Nanobody variants against the IprA winged helix-turn-helix protein

The target is the IprA winged helix-turn-helix domain-containing protein from Klebsiella: MNSQLRYSRHIYLRTQETSSIGLISINEAHKIIAEQQLWENVTRLLEYSSAKVYAHCFKVSKLSCYEIIVHQLIELNNEPEAIKNKITAANYILSRTFLSRSGVMRTLAKLKQLGAIQLHRGILVTMNQLPPSLKLSE

The starting binder is this nanobody (VHH), numbered sequentially along the chain: EVQLLESGGGEVQPGGSLRLSCAASGFTISDYDMHWYRQAPGKQREWVSTIRRSGTLLYAESVKGRFTISRDNAKNTLYLQMSSLRAEDTAVYYCARNGGYYRYRLVWGQGTLVTVKP

In silico complex, binder last:
């Protein structure tokens, strides 16, 4: 089911690799779902998607500050290039977490010093091997 | 098998020019962000330049205006045109490719030596 949700104007789908995508109208999708008795499957998909979002939020609240920053850097590295070229690594992390600016900036500076990341005017250019821990803030 | 093979290094006088090449095999160069790094004797490997999948060009401040990164998708080859070379540009130059989604580590070539002699 590749339809766009009516109430989800801030939710976008992004393929991770070259993909073949099928499209049908919302009316045809509803008809097919009803005719083939697939509403339970749609409900299970929504439950699964919601649980994944919830697990992400819960996981972030239990991680150390460094682990949160690592996860956000990995996500930033996989964003579309239009986003990667426009937002600094610091602002990306700050907009998606409750971490302090000073803590984020110190951690990014240390990672850059170690050669684990490369920043250019704050933009993430490359990631290399990230250390498993960093003694700054937890 | 993914391989990166740099060439074009050598000795050059200050103010001179060189063009480095990095022949890529095992993947399509235009599908990845591609980078040049360099490592001077006794120093850490440092970033030089990047060409993103889209063609966006990024340069370290130390080389901006003097170096030009480019690629030839038909030849599956990355280039670094270096001009106005200085003694501090002496280093082994490495070609690198971005990793995949879960494997973010860079994939490295073997390097090519550039020596700028006074």
């Amino acid at each position: 089911m590749n339809s766009q949700l009516r109430y989800s104007r801030h939710i976008y789908l992004r393929t991770q690799e070259t993909s073949s995508i099928g499209l049908i109208s919302i009316n045809e999708a509803h008809k097919i779902i009803a005719e083939q008795q697939l509403w339970e499957n749609v409900t299970r998909l929504l439950e699964y998607s919601s649980a994944k979002v919830y697990a992400h939020c819960f996981k972030v609240s239990k991680l150390s500050c460094y682990e949160i920053i690592v996860h956000q850097l990995i996500e930033l590295n996989n964003e579309p290039e239009a986003i990667k070229n426009k937002i600094t690594a610091a602002n990306y992390i700050l907009s998606r977490t409750f971490l302090s600016r000073s803590g984020v900036m110190r951690t990014l500076a240390k990672l850059k010093q170690l050669g684990a990341i490369q920043l250019h005017r704050g933009i993430l250019v490359t990631m290399n091997q990230l250390p498993p821990s960093l003694k700054l803030s937890e | 098998e993914v391989q990166l093979l740099e060439s074009g290094g050598g000795e050059v006088q200050p103010g001179g020019s060189l063009r480095l090449s990095c022949a890529a095999s095992g993947f399509t160069i235009s599908d990845y962000d591609m980078h040049w790094y360099r490592q001077a004797p006794g120093k850490q490997r440092e970033w030089v330049s990047t060409i993103r999948r889209s063609g966006t060009l990024l340069y370290a401040e130390s080389v901006k205006g003097r170096f030009t990164i480019s690629r030839d998708n038909a030849k599956n080859t990355l280039y670094l045109q270096m001009s106005s070379l200085r003694a501090e540009d002496t280093a082994v130059y490495y070609c690198a490719r971005n990793g995949g989604y879960y494997r973010y580590r860079l994939v490295w070539g073997q390097g090519t030596l550039v020596t700028v002699k006074p």

All structures and outcomes below are a model's predictions, plausible but not checked by experiment.

Trial 1 makes the change R105->Q in the binder's CDR3, where the arginine rests against target Q129. The variant comes out ahead of the start in the prediction and becomes the incumbent, the design on which further changes are made. The glutamine only grazes target M127, N128 and Q129, so its contacts do not explain the gain.

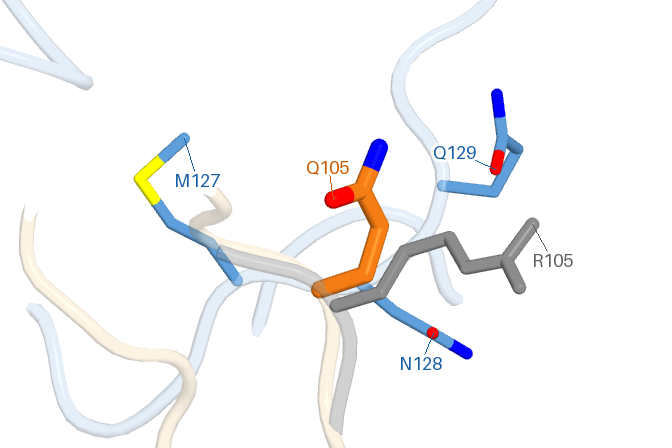
R105->Q beside target M127, N128 and Q129, with the old side chain in gray, the new one in orange and target residues in blue. Here and below, any dashes link polar atoms that lie close in one sampled model; the discussion ignores those that don't recur across predictions.

Trial 2 tests R103->P, at a CDR3 position with no lasting contact with the target. Predicted binding is improved, and the change is kept. The proline makes no steady contact either, but binder G100 gains a backbone hydrogen bond to target N78, and binder Y101 a hydrogen bond to target E75. Binder Y37 also settles against target T126, while Y104 loses its packing on target N128. Proline restricts the backbone and may favor a loop shape that presents its neighbors well.

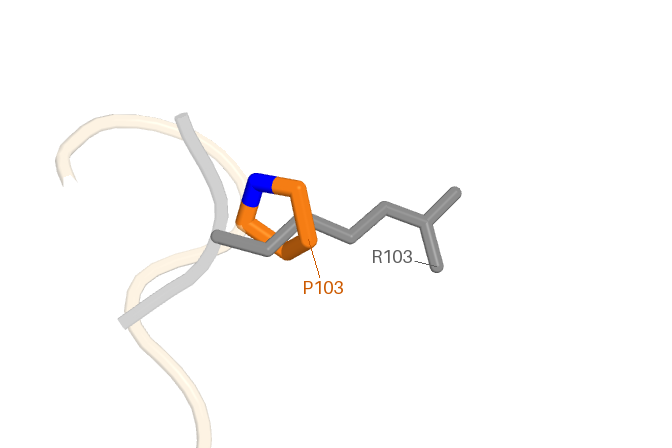
R103->P, with no target residue near enough to be drawn.

Trial 3 is Y104->S in CDR3. The tyrosine lies against target I74, M127 and L130 and hydrogen bonds to the L130 backbone. The variant scores far below the incumbent and is dropped. The model cannot place it on the target with confidence. Serine is probably too short to cover this hydrophobic patch or reach the same backbone group.

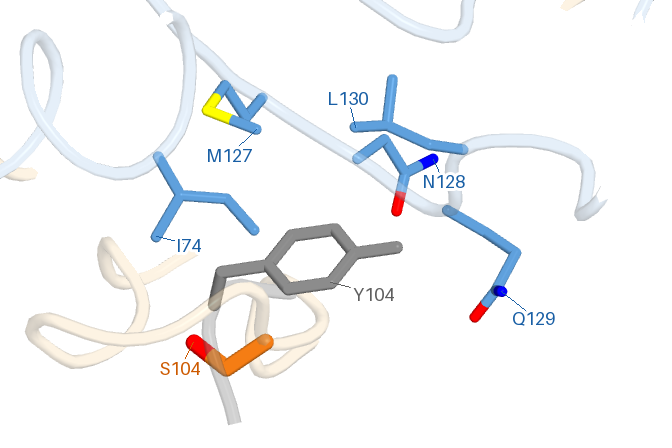
Y104->S laid onto the earlier design's pose, with target I74, M127, N128, Q129 and L130.

Trial 4 makes the change Y59->K in CDR2, where the incumbent's tyrosine only brushes target H120. The variant is expected to be a stronger binder and takes over as the incumbent. Lysine touches H120 just as lightly, and the contacts offer no clear reason for the improvement.

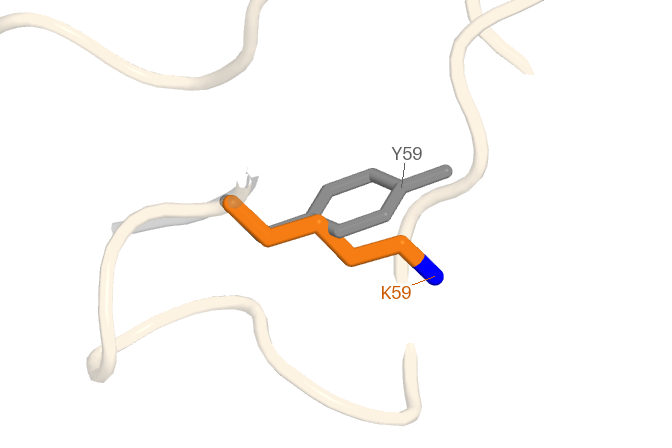
Y59->K, with no target residue within drawing range.

Trial 5 tests R52->M in CDR2. The arginine packs against target E81 and K84, despite sharing the latter's charge, and hydrogen bonds to target N85 and the backbone of L124. Predicted binding is sharply reduced, so R52 stays. No reliable bound arrangement emerges. Methionine removes the charge repulsion but cannot donate those hydrogen bonds, which likely matter more.

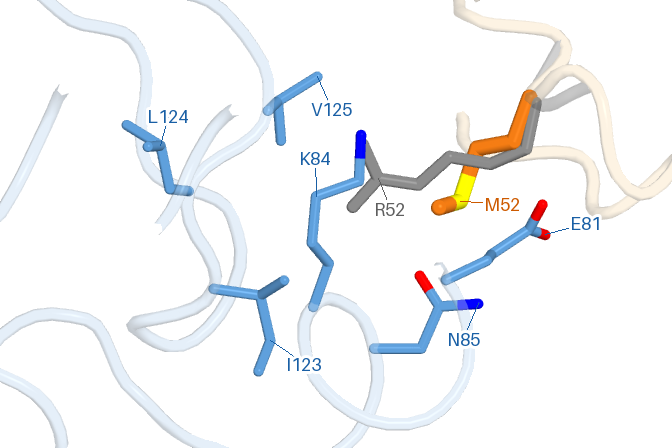
R52->M laid onto the earlier design's pose, with target E81, K84, N85, I123, L124 and V125.

Trial 6, Y104->F, returns to the tyrosine that covers target I74, M127 and L130 and bonds to the L130 backbone. It comes out behind in the prediction and is not kept. Phenylalanine preserves the packing but lacks the hydroxyl for the hydrogen bond, and a hydrogen bond that binder Q105 makes to target Q129 in the incumbent also disappears. Together with the larger loss for serine, this suggests that both the ring and its hydroxyl contribute.

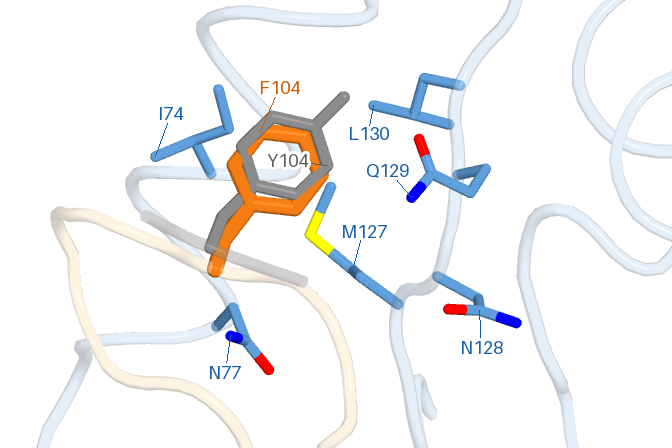
Y104->F among target I74, N77, M127, N128, Q129 and L130.

Trial 7 is L106->Y in CDR3, where the leucine sits against target T126 and N128. The change is predicted to impair binding severely, and the incumbent stands. The model finds no convincing way to seat this variant, perhaps because a long, rigid aromatic side chain does not fit the space that leucine occupies.

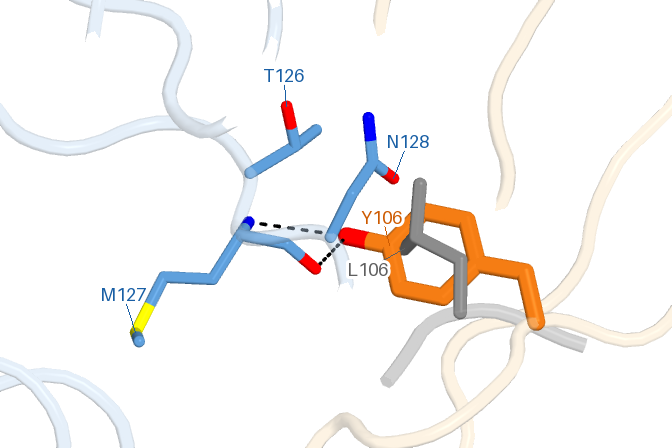
L106->Y next to target T126, M127 and N128.

Trial 8 tests N98->H, at a CDR3 asparagine in light contact with target N77, K84, V125 and T126. The variant scores below the incumbent and is set aside. Histidine presses against N77 and hydrogen bonds to its side chain and backbone, but binder Y37 loses its packing on target T126. The bulkier ring may gain local contacts at the expense of the fit nearby.

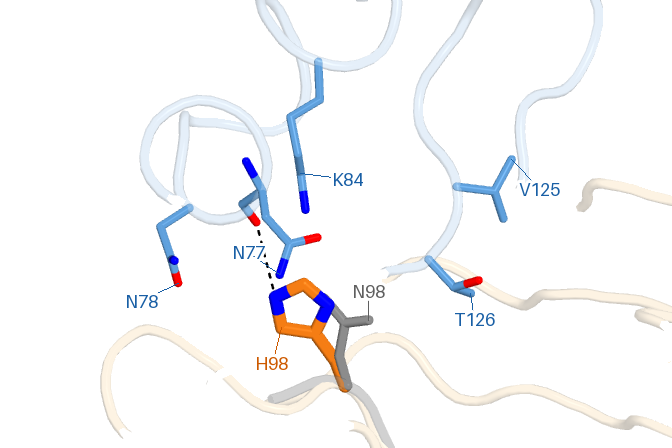
N98->H with target N77, N78, K84, V125 and T126.

Trial 9, L106->I, exchanges the leucine lying on target T126 and N128 for its isomer. The result is expected to be a much weaker binder, and leucine is retained. Isoleucine meets the same residues and shows a backbone-to-backbone hydrogen bond with target M127, while binder Y102 loses a contact with target I74. These shifts hardly explain so large a loss. Given the tyrosine result, the site seems sensitive to shape, here to branching next to the backbone.

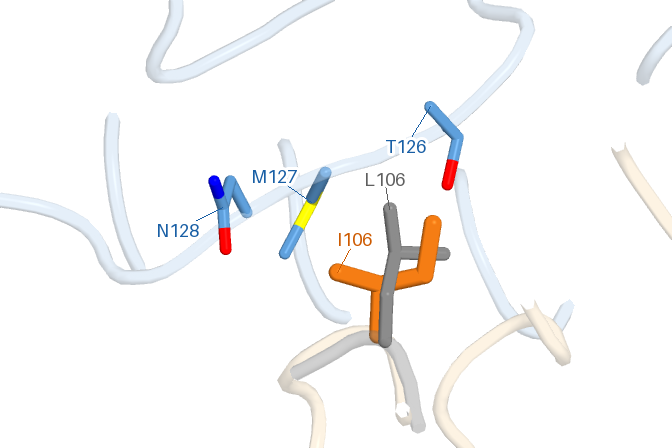
L106->I next to target T126, M127 and N128.

Trial 10 makes the change S54->L in CDR2, where serine hydrogen bonds to target E81 through both its backbone and its hydroxyl. This is predicted to improve binding, and the variant becomes the incumbent. Leucine keeps the backbone bond and lies against E81. The backbones of binder G55 and T56 now bond to E81 too, and T56 gains a hydrogen bond to target N85. The loop appears to close around the glutamate, which may more than repay the lost hydroxyl.

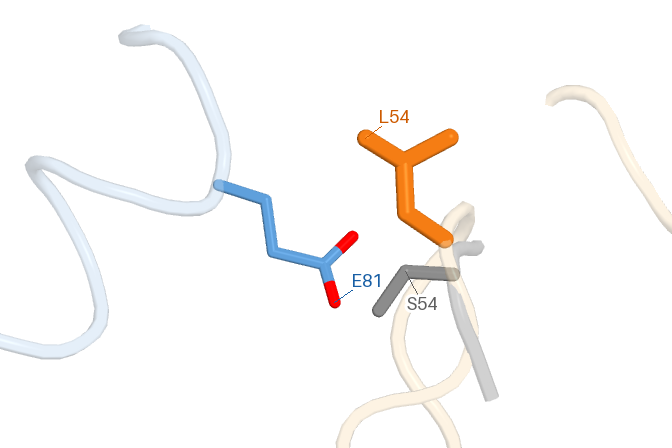
S54->L beside target E81.

Trial 11 is T50->M, at a CDR2 threonine that rests on target V125. It falls far behind in the prediction and is discarded. The variant's placement on the target is uncertain. Binder W47 and L58 also gather around V125, so there is probably little room for a longer side chain.

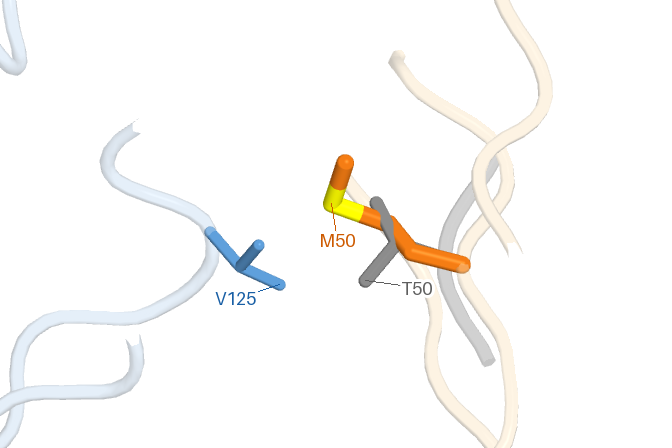
T50->M beside target V125.

Trial 12 tests G99->S in CDR3, where the glycine just skims target N77 and N78. Predicted binding is greatly reduced, and glycine stays. Serine finds no stable partner. The salt bridge from binder D33 to target K84 is lost, as are the packing of binder Y37 on target T126 and the bond from binder G55 to target E81. New backbone hydrogen bonds join binder K59, Y104 and L106 to target H120, Q129 and N128, respectively. A side chain here may reshape CDR3 and shift the whole binder.

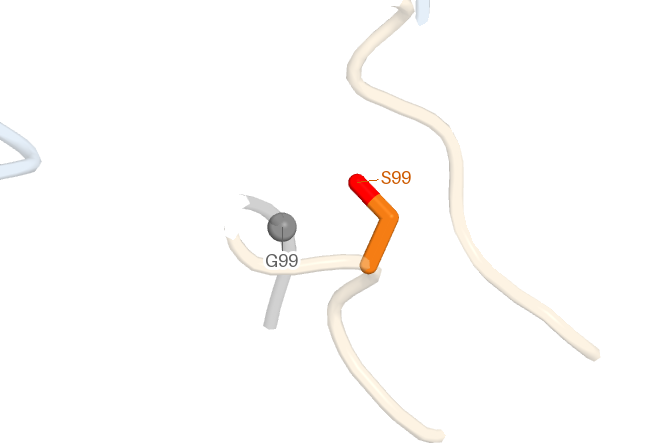
G99->S, with no target residue close enough to appear.

Trial 13, K59->Q, replaces the CDR2 lysine that lightly touches target H120. Predicted binding is essentially unchanged, and the incumbent keeps K59. Glutamine makes the same marginal contact, though binder W108 no longer packs against target N128. Since a neutral residue does about as well, the gain in trial 4 probably does not depend on positive charge.

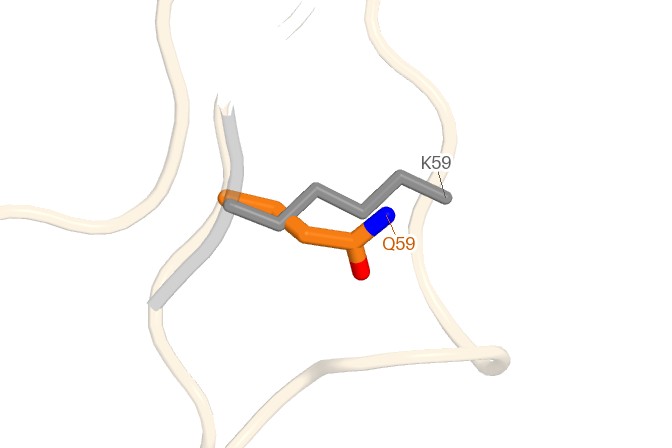
K59->Q, with no target residue near enough to show.

Trial 14 makes the change Y102->N, at a CDR3 tyrosine with no consistent target contact. The variant scores far below the incumbent and is not carried forward. Asparagine has no steady contact either. Binder R52 loses its packing on target K84, and binder R53 and N98 lose hydrogen bonds to target E81 and N77, while binder Y104 and L106 gain backbone bonds to target Q129 and N128. The shift resembles that in trial 12, suggesting that the ring helps hold CDR3 in shape.

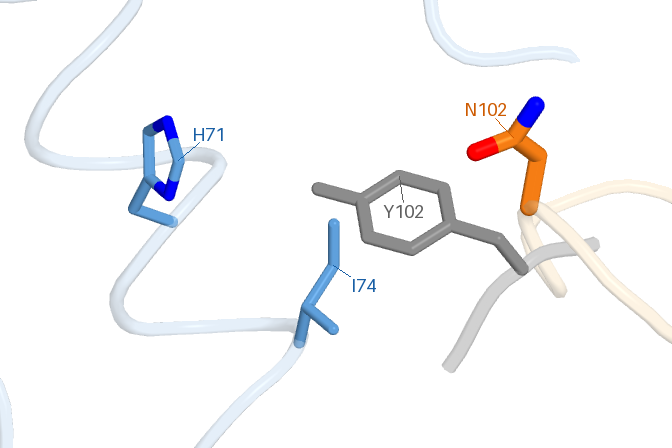
Y102->N with target H71 and I74.

Trial 15 is L54->P in CDR2, where the leucine lies against target E81 and bonds to it through the backbone. The variant is expected to be a weaker binder, so L54 remains. Proline still packs against E81, but the backbone bonds from both this position and binder R53 are gone. The likely cause is that proline has no backbone NH to offer the carboxylate and also constrains the turn.

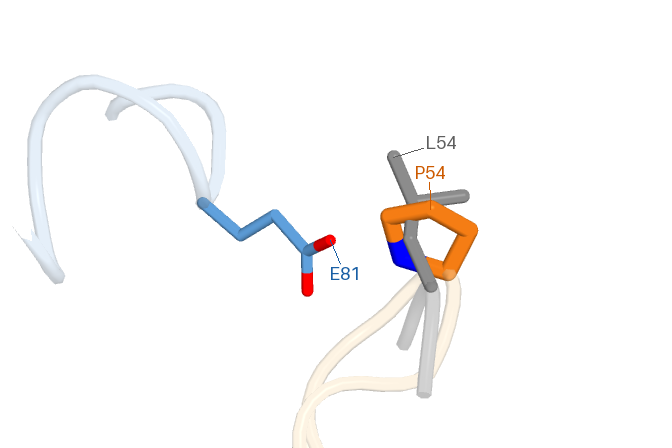
L54->P beside target E81.

Trial 16 tests D33->N in CDR1. The aspartate forms a salt bridge with target K84 while lying near the like-charged target E81. The change is predicted to impair binding heavily and is rejected. The model settles on no trustworthy complex. Asparagine is nearly the same size but neutral, so the attraction to K84 seems to outweigh any repulsion from E81.

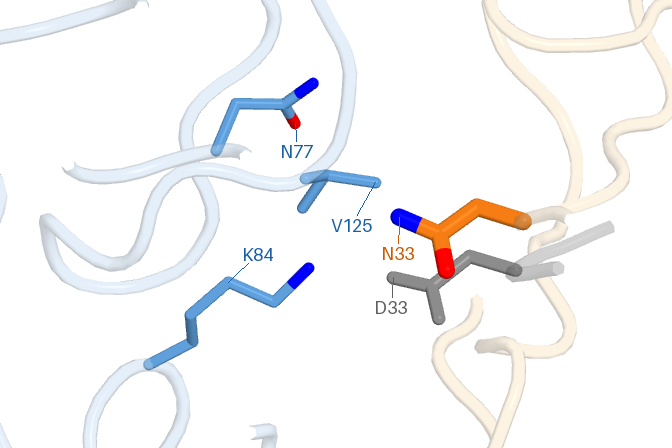
D33->N with target N77, K84 and V125.

The best design overall carries S54->L/Y59->K/R103->P/R105->Q and comes out far ahead of the start, with a confidently predicted interface. Its sequence is: EVQLLESGGGEVQPGGSLRLSCAASGFTISDYDMHWYRQAPGKQREWVSTIRRLGTLLKAESVKGRFTISRDNAKNTLYLQMSSLRAEDTAVYYCARNGGYYPYQLVWGQGTLVTVKP

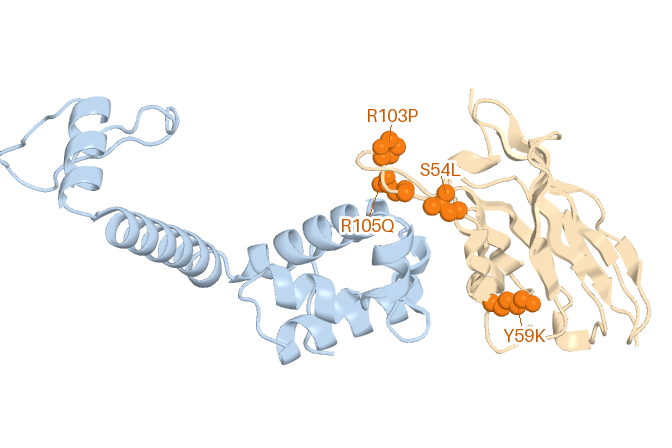
The whole final complex, with the target in pale blue, the binder in pale orange and the side chains that differ from the start as orange spheres.

Against this target, the predictions favor a binder that meets the helical residues E81, K84 and N85 with matching polar groups. That means a negative charge at binder position 33, an arginine donating hydrogen bonds at 52, and a backbone from 53 to 56 free to bond to target E81. At binder position 54, leucine does better than either serine or proline. The target's hydrophobic patch of I74, M127 and L130 is best served by tyrosine at binder position 104, with both ring and hydroxyl. Along target V125 to N128, a close fit appears to matter, with a small threonine preferred at binder position 50 and leucine at 106. Binder H35, Y37, W47 and L58 also line this surface, though no trial varies them.

The predictions also favor binder G99, Y102 and P103, which touch the target little but probably shape CDR3. At the edges of the binder's interface, glutamine is preferred to arginine at 105, and either lysine or glutamine serves at 59. The changes to avoid in the binder are neutralizing D33 or R52, enlarging the side chains at 50, 98, 99 or 106, moving the branch point at 106, placing proline at 54, and trimming the tyrosines at 102 and 104.